Client: The target is a CUB domain of human cubilin: CGGNVYIHDADSAGYVTSPNHPHNYPPHADCIWILAAPPETRIQLQFEDRFDIEVTPNCTSNYLELRDGVDSDAPILSKFCGTSLPSSQWSSGEVMYLRFRSDNSPTHVGFKAKYSIA
The starting design is this nanobody: EVQLVESGGGLVQPGGSLTLSCAASGFTVSPNYMAWYRQAPGKKRELVAGINSVGTIYYMDSVKGRFTISRDNAKNSVYLQMNSLRAEDTAVYYCATFWIYRPPGSPRTVAEFLWGQGTLVTVSS

A model of the two together, with the target as the first chain:
């Protein structure tokens, strides 16, 4: 799971999902995606269908983490768990970092997110 | 050493077919964006086809239905199957990846395109 995604233009939208989606995500996942786009564009992430990542205090054990940059040192945009469908997320520039982490509970569907640029 | 090496270019008649190959070394193709670009004399380099790590594929409009990009992870290679070739497909074809790495001893991650040397395709009667 994970990998680099380059979004060439407005017609190059696609999806990032938790592993096994639309089935439940596996335990001990650690998926990292780097989304990148041409200069002078921004990346939008729109969540679709059901969002369900096991709730833990401060989303410490199971989460989808978004950062405004290319690695884990970049400024955090959002960190999600639970069942509320997140609102659309935007990078400030041409890159976005995504990390999906799960621990030992296999009963939640995870997420489906559409990436696109503007 | 990180490298992309293209092969398979040549002279072909209009309506013909060629398969371009791109062998990667020093990194693994499967988690990376891989693409074919082309550049005709006097023109800007343009994206022909791309394949993302999540399986999403892009083609430029003029090649849709004629060209197919594919990835072979076991051979660490990417291919461009070109069918129904036309004179306007004549160009140097480049393999490319969007490459993300942390240089040794650097606190910063670098994100940039890595390019092959190119392979010439000439479509001529």
């Amino acid at each position: 799971c994970g990998g680099n995604v380059y979004i060439h233009d407005a017609d190059s939208a696609g999806y990032v999902t938790s592993p096994n989606h639309p089935h439940n995500y596996p335990p001990h996942a650690d998926c990292i995606w780097i989304l990148a786009a041409p200069p002078e564009t921004r990346i939008q992430l729109q969540f679709e269908d059901r969002f369900d990542i096991e709730v833990t205090p401060n989303c410490t054990s199971n989460y989808l983490e978004l950062r405004d940059g290319v690695d884990s040192d970049a400024p955090i945009l959002s960190k999600f768990c639970g069942t509320s469908l997140p609102s659309s997320q935007w990078s400030s520039g041409e890159v976005m970092y995504l990390r999906f982490r799960s621990d030992n509970s296999p009963t939640h569907v995870g997420f489906k997110a559409k990436y696109s640029i503007a | 050493e990180v490298q992309l090496v293209e092969s398979g270019g040549g002279l072909v008649q209009p309506g013909g077919s060629l398969t371009l190959s791109c062998a990667a070394s020093g990194f693994t193709v499967s988690p990376n964006y891989m693409a074919w670009y082309r550049q005709a004399p006097g023109k800007k380099r343009e994206l022909v086809a791309g394949i993302n790590s999540v399986g999403t594929i892009y083609y430029m409009d003029s090649v849709k239905g004629r060209f197919t990009i594919s990835r072979d992870n076991a051979k660490n290679s990417v291919y461009l199957q070109m069918n129904s070739l036309r004179a306007e497909d004549t160009a140097v074809y480049y393999c490319a990846t969007f490459w993300i790495y942390r240089p040794p001893g650097s606190p910063r991650t670098v994100a940039e395109f890595l390019w092959g040397q190119g392979t010439l395709v000439t479509v001529s009667s």
How does it sit?

Consultant: The structures and every rise or fall in binding are computed, with no measurement to confirm them. Numbering is sequential along each chain, with no antibody scheme.

Binder P31, N32, N52 and S53 hydrogen-bond to the target strand running from G3 to Y6. Binder Y33, F98 and F113 surround target Y6, while binder L47 and Y58 meet target H8. In CDR3, I100 rests against target N4 and I34, and R102 and T109 reach the target loop carrying V70, D71 and D73. This is our first baseline, the best design so far.

Client: What does the binder edit F113->L do?

Consultant: It gives a large predicted loss. The original ring lies against target Y6, and the mutant cannot be placed reliably. Leucine may be too small to replace it in this setting.

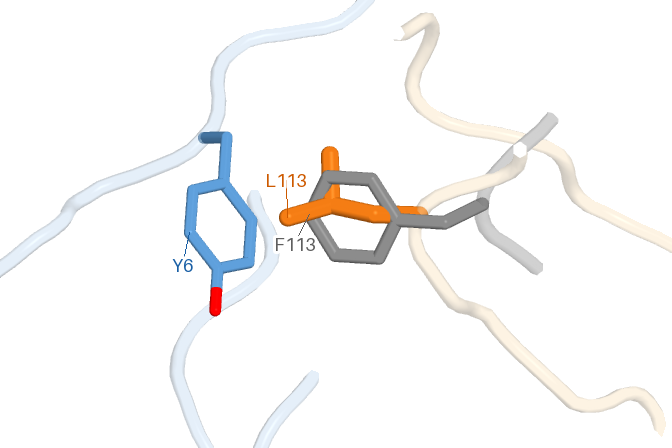
F113->L beside target Y6, with the old side chain gray, the new one orange and target residues blue. The close-ups each come from a single predicted structure, whose polar contacts are dashed; only those that persist from model to model count as bonds in the text.

Client: And N52->S, in CDR2?

Consultant: Computed binding goes down sharply. Asparagine touches target V5 and hydrogen-bonds to target Y115 and the Y6 backbone. The shorter serine may not span those partners, though its pose is too uncertain to tell.

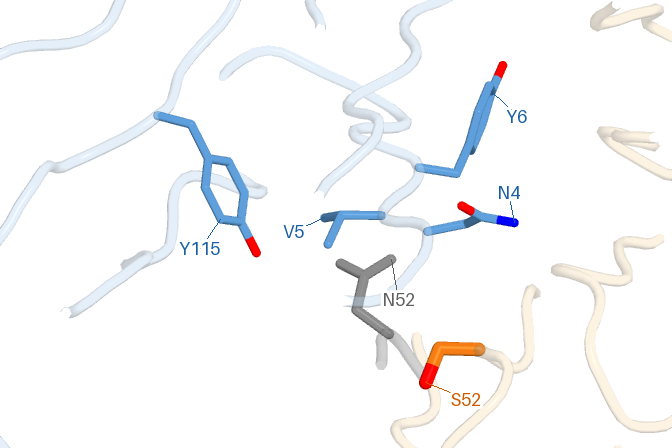
N52->S with target N4, V5, Y6 and Y115.

Client: What about A111->F, in CDR3?

Consultant: That is a predicted gain, and it becomes the baseline. Alanine has no lasting contact, whereas phenylalanine reaches target A36, probably covering nonpolar surface. Binder I100 also picks up target V70, although binder F98 leaves target A36, F113 leaves target Y6, and T109 loses its hydrogen bond to target D71.

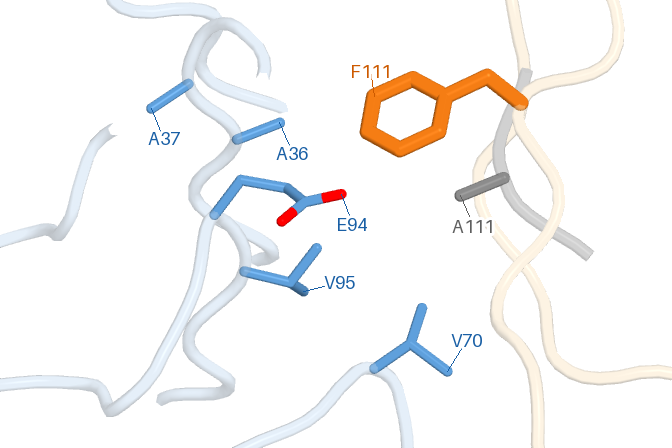
A111->F with target A36, A37, V70, E94 and V95.

Client: How does F113->L fare on that baseline?

Consultant: It scores far below, with no dependable pose. Binder F113 has no stable target contact here, so the contacts do not explain the loss.

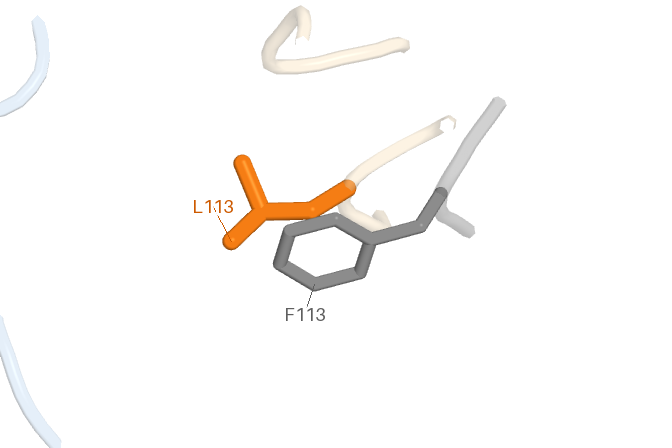
F113->L, with no target residue near enough to draw.

Client: What happens with P31->N, in CDR1?

Consultant: Computed binding goes up, and the edit joins F111 in the baseline. Position 31 keeps its backbone hydrogen bond to target N4, binder Y33 adds another, and binder F98 gains target N4 and V5. Removing proline may let the loop settle along the strand. The gain comes despite binder R102 losing its salt bridges and V54 leaving target Y115.

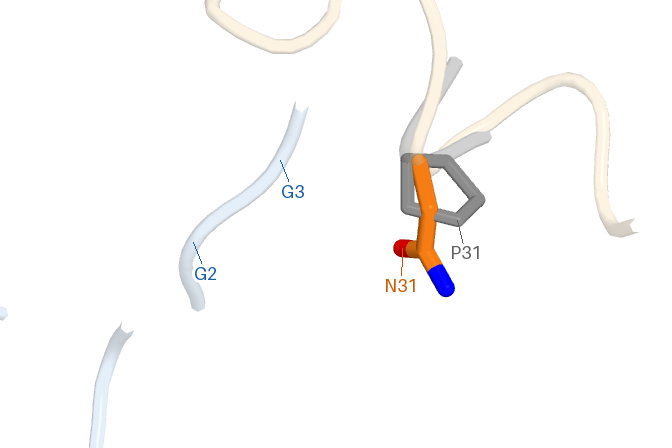
P31->N with target G2 and G3.

Client: And N31->S, V110->T and F113->L together?

Consultant: The predicted effect is strongly negative. Serine keeps the backbone bond to target N4, position 110 stays without a firm contact, and leucine loses the touch on target Y6 that F113 makes in this baseline. Binder Y33, S53 and F98 also lose contacts with target N4. No single edit can be blamed.

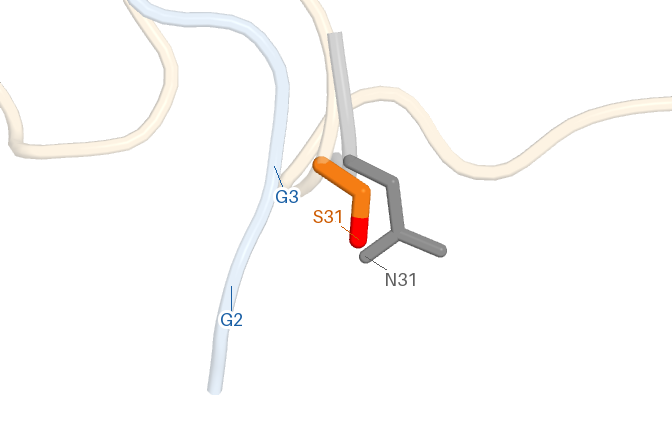
N31->S with target G2 and G3.

Client: What about I100->Y, T109->W and F113->Y?

Consultant: This mutant scores below the baseline. Binder Y100 trades target I34 for A36 and V95, binder W109 trades a hydrogen bond with target D71 for contact with E94 and V95, and binder Y113 leaves target Y6. Binder Y33 and N52 lose hydrogen bonds to the strand's backbone, which may outweigh the added packing.

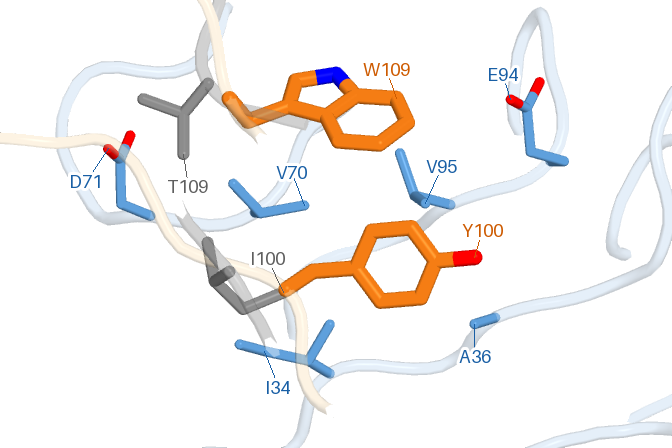
I100->Y and T109->W with target I34, A36, V70, D71, E94 and V95.

Client: How do S53->F, Y58->P and V110->L do?

Consultant: They are expected to reduce affinity greatly. Phenylalanine spreads over target G2, G3, V5 and W33 but gives up serine's hydrogen bonds to target N4. Proline loses target H8 and only grazes D11, while position 110 still has no regular partner. Weaker pairing with the strand is a plausible cause, as is proline distorting CDR2.

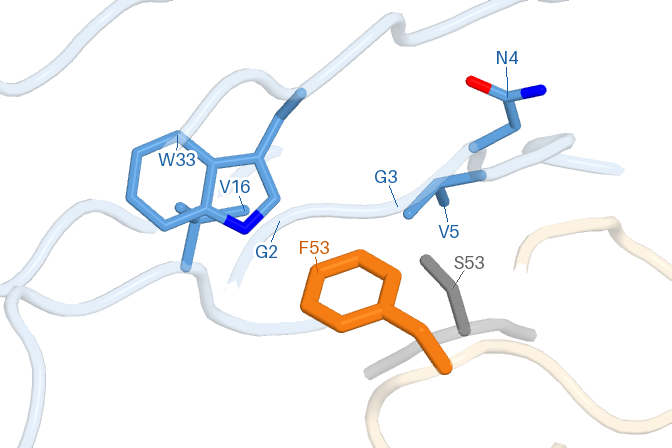
S53->F with target G2, G3, N4, V5, V16 and W33.

Client: And N31->Q, N52->L and F113->M?

Consultant: Computed binding goes far down. The original residues engage target N4, V5 and Y6, but the mutant has no trustworthy placement. Leucine's side chain cannot hydrogen-bond as asparagine's does, which may contribute.

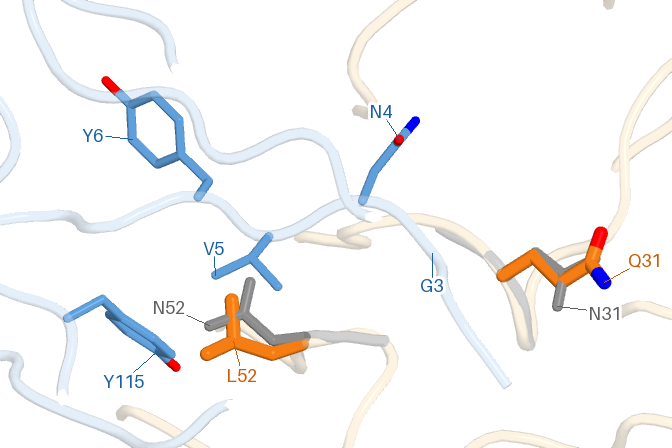
N52->L and N31->Q, overlaid on the baseline pose, with target G3, N4, V5, Y6 and Y115.

Client: What of N52->I, S53->Q and F111->V?

Consultant: The predicted loss is large. The edits replace hydrogen-bonding residues at the strand and shrink the side chain covering target Y6, A36 and V95. With the pose unresolved, their shares are unknown.

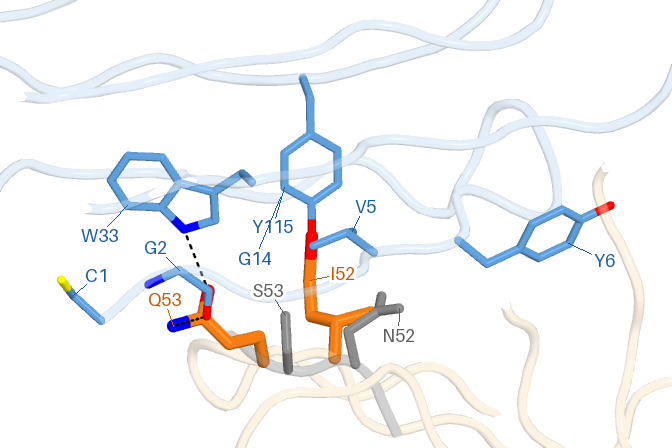
S53->Q and N52->I with target C1, G2, V5, Y6, G14, W33 and Y115.

Client: What does T109->L do alone?

Consultant: Computed binding is about unchanged, so the baseline keeps threonine. Threonine touches target V70 and hydrogen-bonds to D71, whereas leucine simply leans on D71. Binder F111 also loses target Y6. That hydrogen bond therefore seems dispensable.

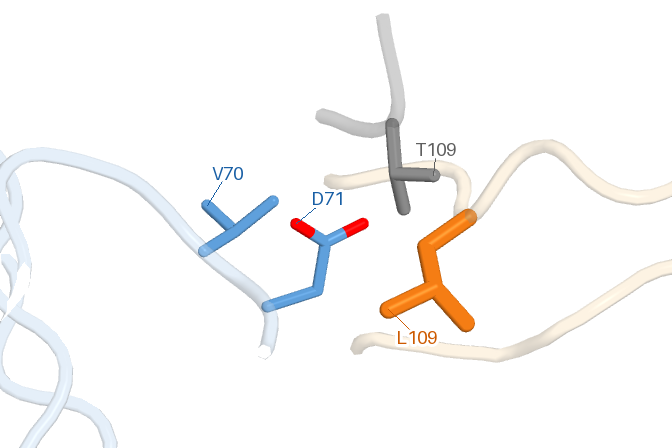
T109->L, with the old binder overlaid on the new pose, beside target V70 and D71.

Client: And Y58->F, F98->L and F111->E?

Consultant: The mutant scores far below the baseline, and its pose shifts. Binder F58 keeps target H8, but L98 retains only target Y6, and E111 merely brushes target Y6, A36, A37 and E94. A carboxylate probably suits this largely nonpolar patch poorly, especially beside acidic E94, though that edit is not isolated.

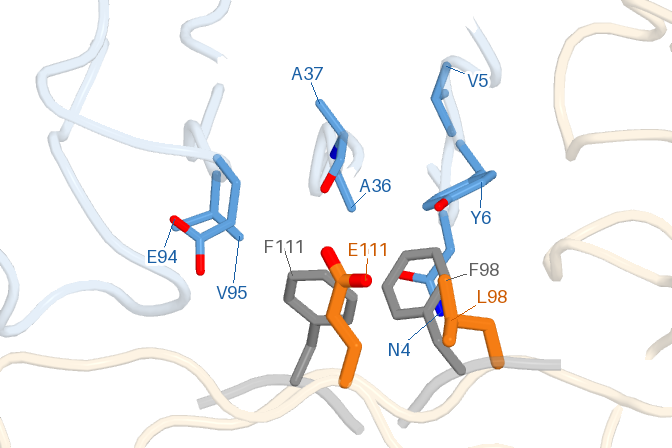
F98->L and F111->E with target N4, V5, Y6, A36, A37, E94 and V95.

Client: What about F98->L, V110->T and F113->L?

Consultant: The predicted effect is positive, and all three enter the baseline. Binder L98 keeps target N4 and A36 while releasing V5 and Y6. Binder T110 now skims target V70, and L113 holds target Y6. Binder N32 adds packing against target N4, and framework Y37 touches and hydrogen-bonds to target H8 as binder Y58 leaves it.

Each edit also appears in a losing mutant, so context matters. The edits at 110 and 113 fare badly alongside N31->S but well alongside F98->L. Perhaps the two leucines repack favorably together.

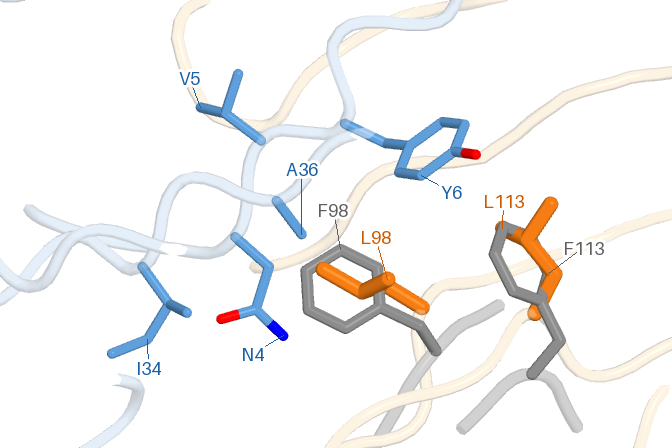
F98->L and F113->L with target N4, V5, Y6, I34 and A36.

Client: How do N32->Y, Y58->N and I100->H fare?

Consultant: They are expected to reduce affinity sharply. In the baseline, these positions meet target N4, D11 and I34 respectively. No reliable arrangement emerges for the mutant, so the cause stays open.

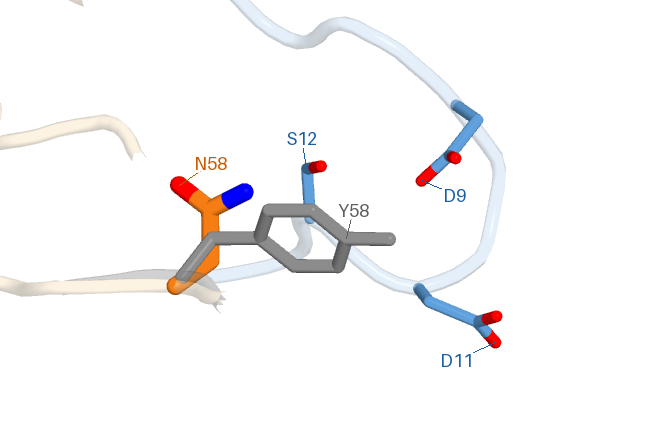
Y58->N, overlaid on the baseline pose, with target D9, D11 and S12.

Client: And N32->D, T109->I and F111->Y?

Consultant: They bring a large predicted loss. Binder D32 keeps its contacts with target N4, I109 touches target V70 and D71 without the hydrogen bond, and Y111 leaves target V95 while bonding to the A37 backbone. Elsewhere, binder Y37 loses target H8 and L113 loses target Y6, which may cost more than the new bond returns.

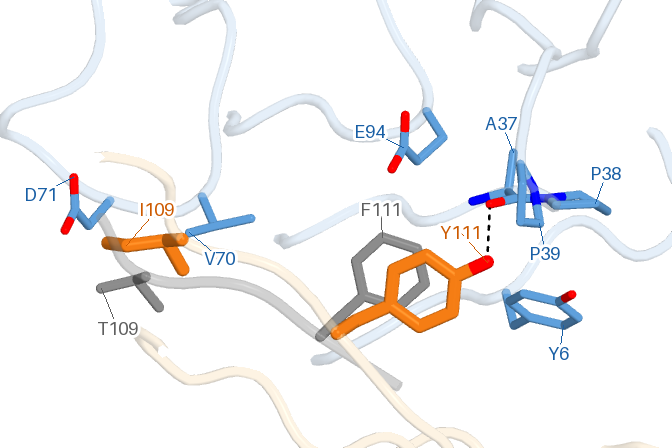
F111->Y and T109->I with target Y6, A37, P38, P39, V70, D71 and E94.

Client: Which design ranks highest overall?

Consultant: The one carrying P31->N, F98->L, V110->T, A111->F and F113->L. Its computed binding is far above the start's, and its interface is confidently modelled. Its sequence is: EVQLVESGGGLVQPGGSLTLSCAASGFTVSNNYMAWYRQAPGKKRELVAGINSVGTIYYMDSVKGRFTISRDNAKNSVYLQMNSLRAEDTAVYYCATLWIYRPPGSPRTTFELLWGQGTLVTVSS

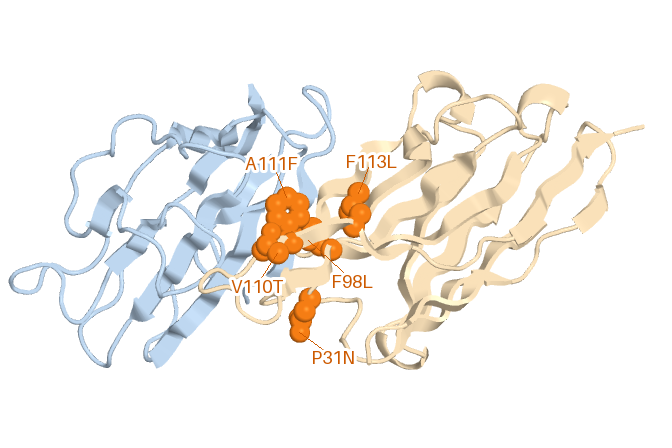
The whole final complex, with the target pale blue, the binder pale orange and side chains differing from the start as orange spheres.

Client: So what does this target want from a binder?

Consultant: The predictions favor hydrogen bonding along the target's G3 to Y6 strand, through compact polar residues at binder N31, N32, N52 and S53 and the backbone of Y33. They also favor nonpolar packing beside it: binder F111 over target A36 and V95, L98 against target N4 and A36, I100 on target I34, and L113 on target Y6. At the edges, binder Y37 and L47 hold target H8, and binder R102 pairs with target D71, although that salt bridge appears optional. Binder position 109 accepts threonine or leucine where compared directly.

They disfavor shortening binder N52 to serine, and leucine at 113 while 98 remains phenylalanine. Bulky residues at 53 and valine, glutamate or tyrosine at 111 also look best avoided, though that evidence comes only from combined edits. Extra packing is not predicted to pay when the strand's hydrogen bonds are lost with it.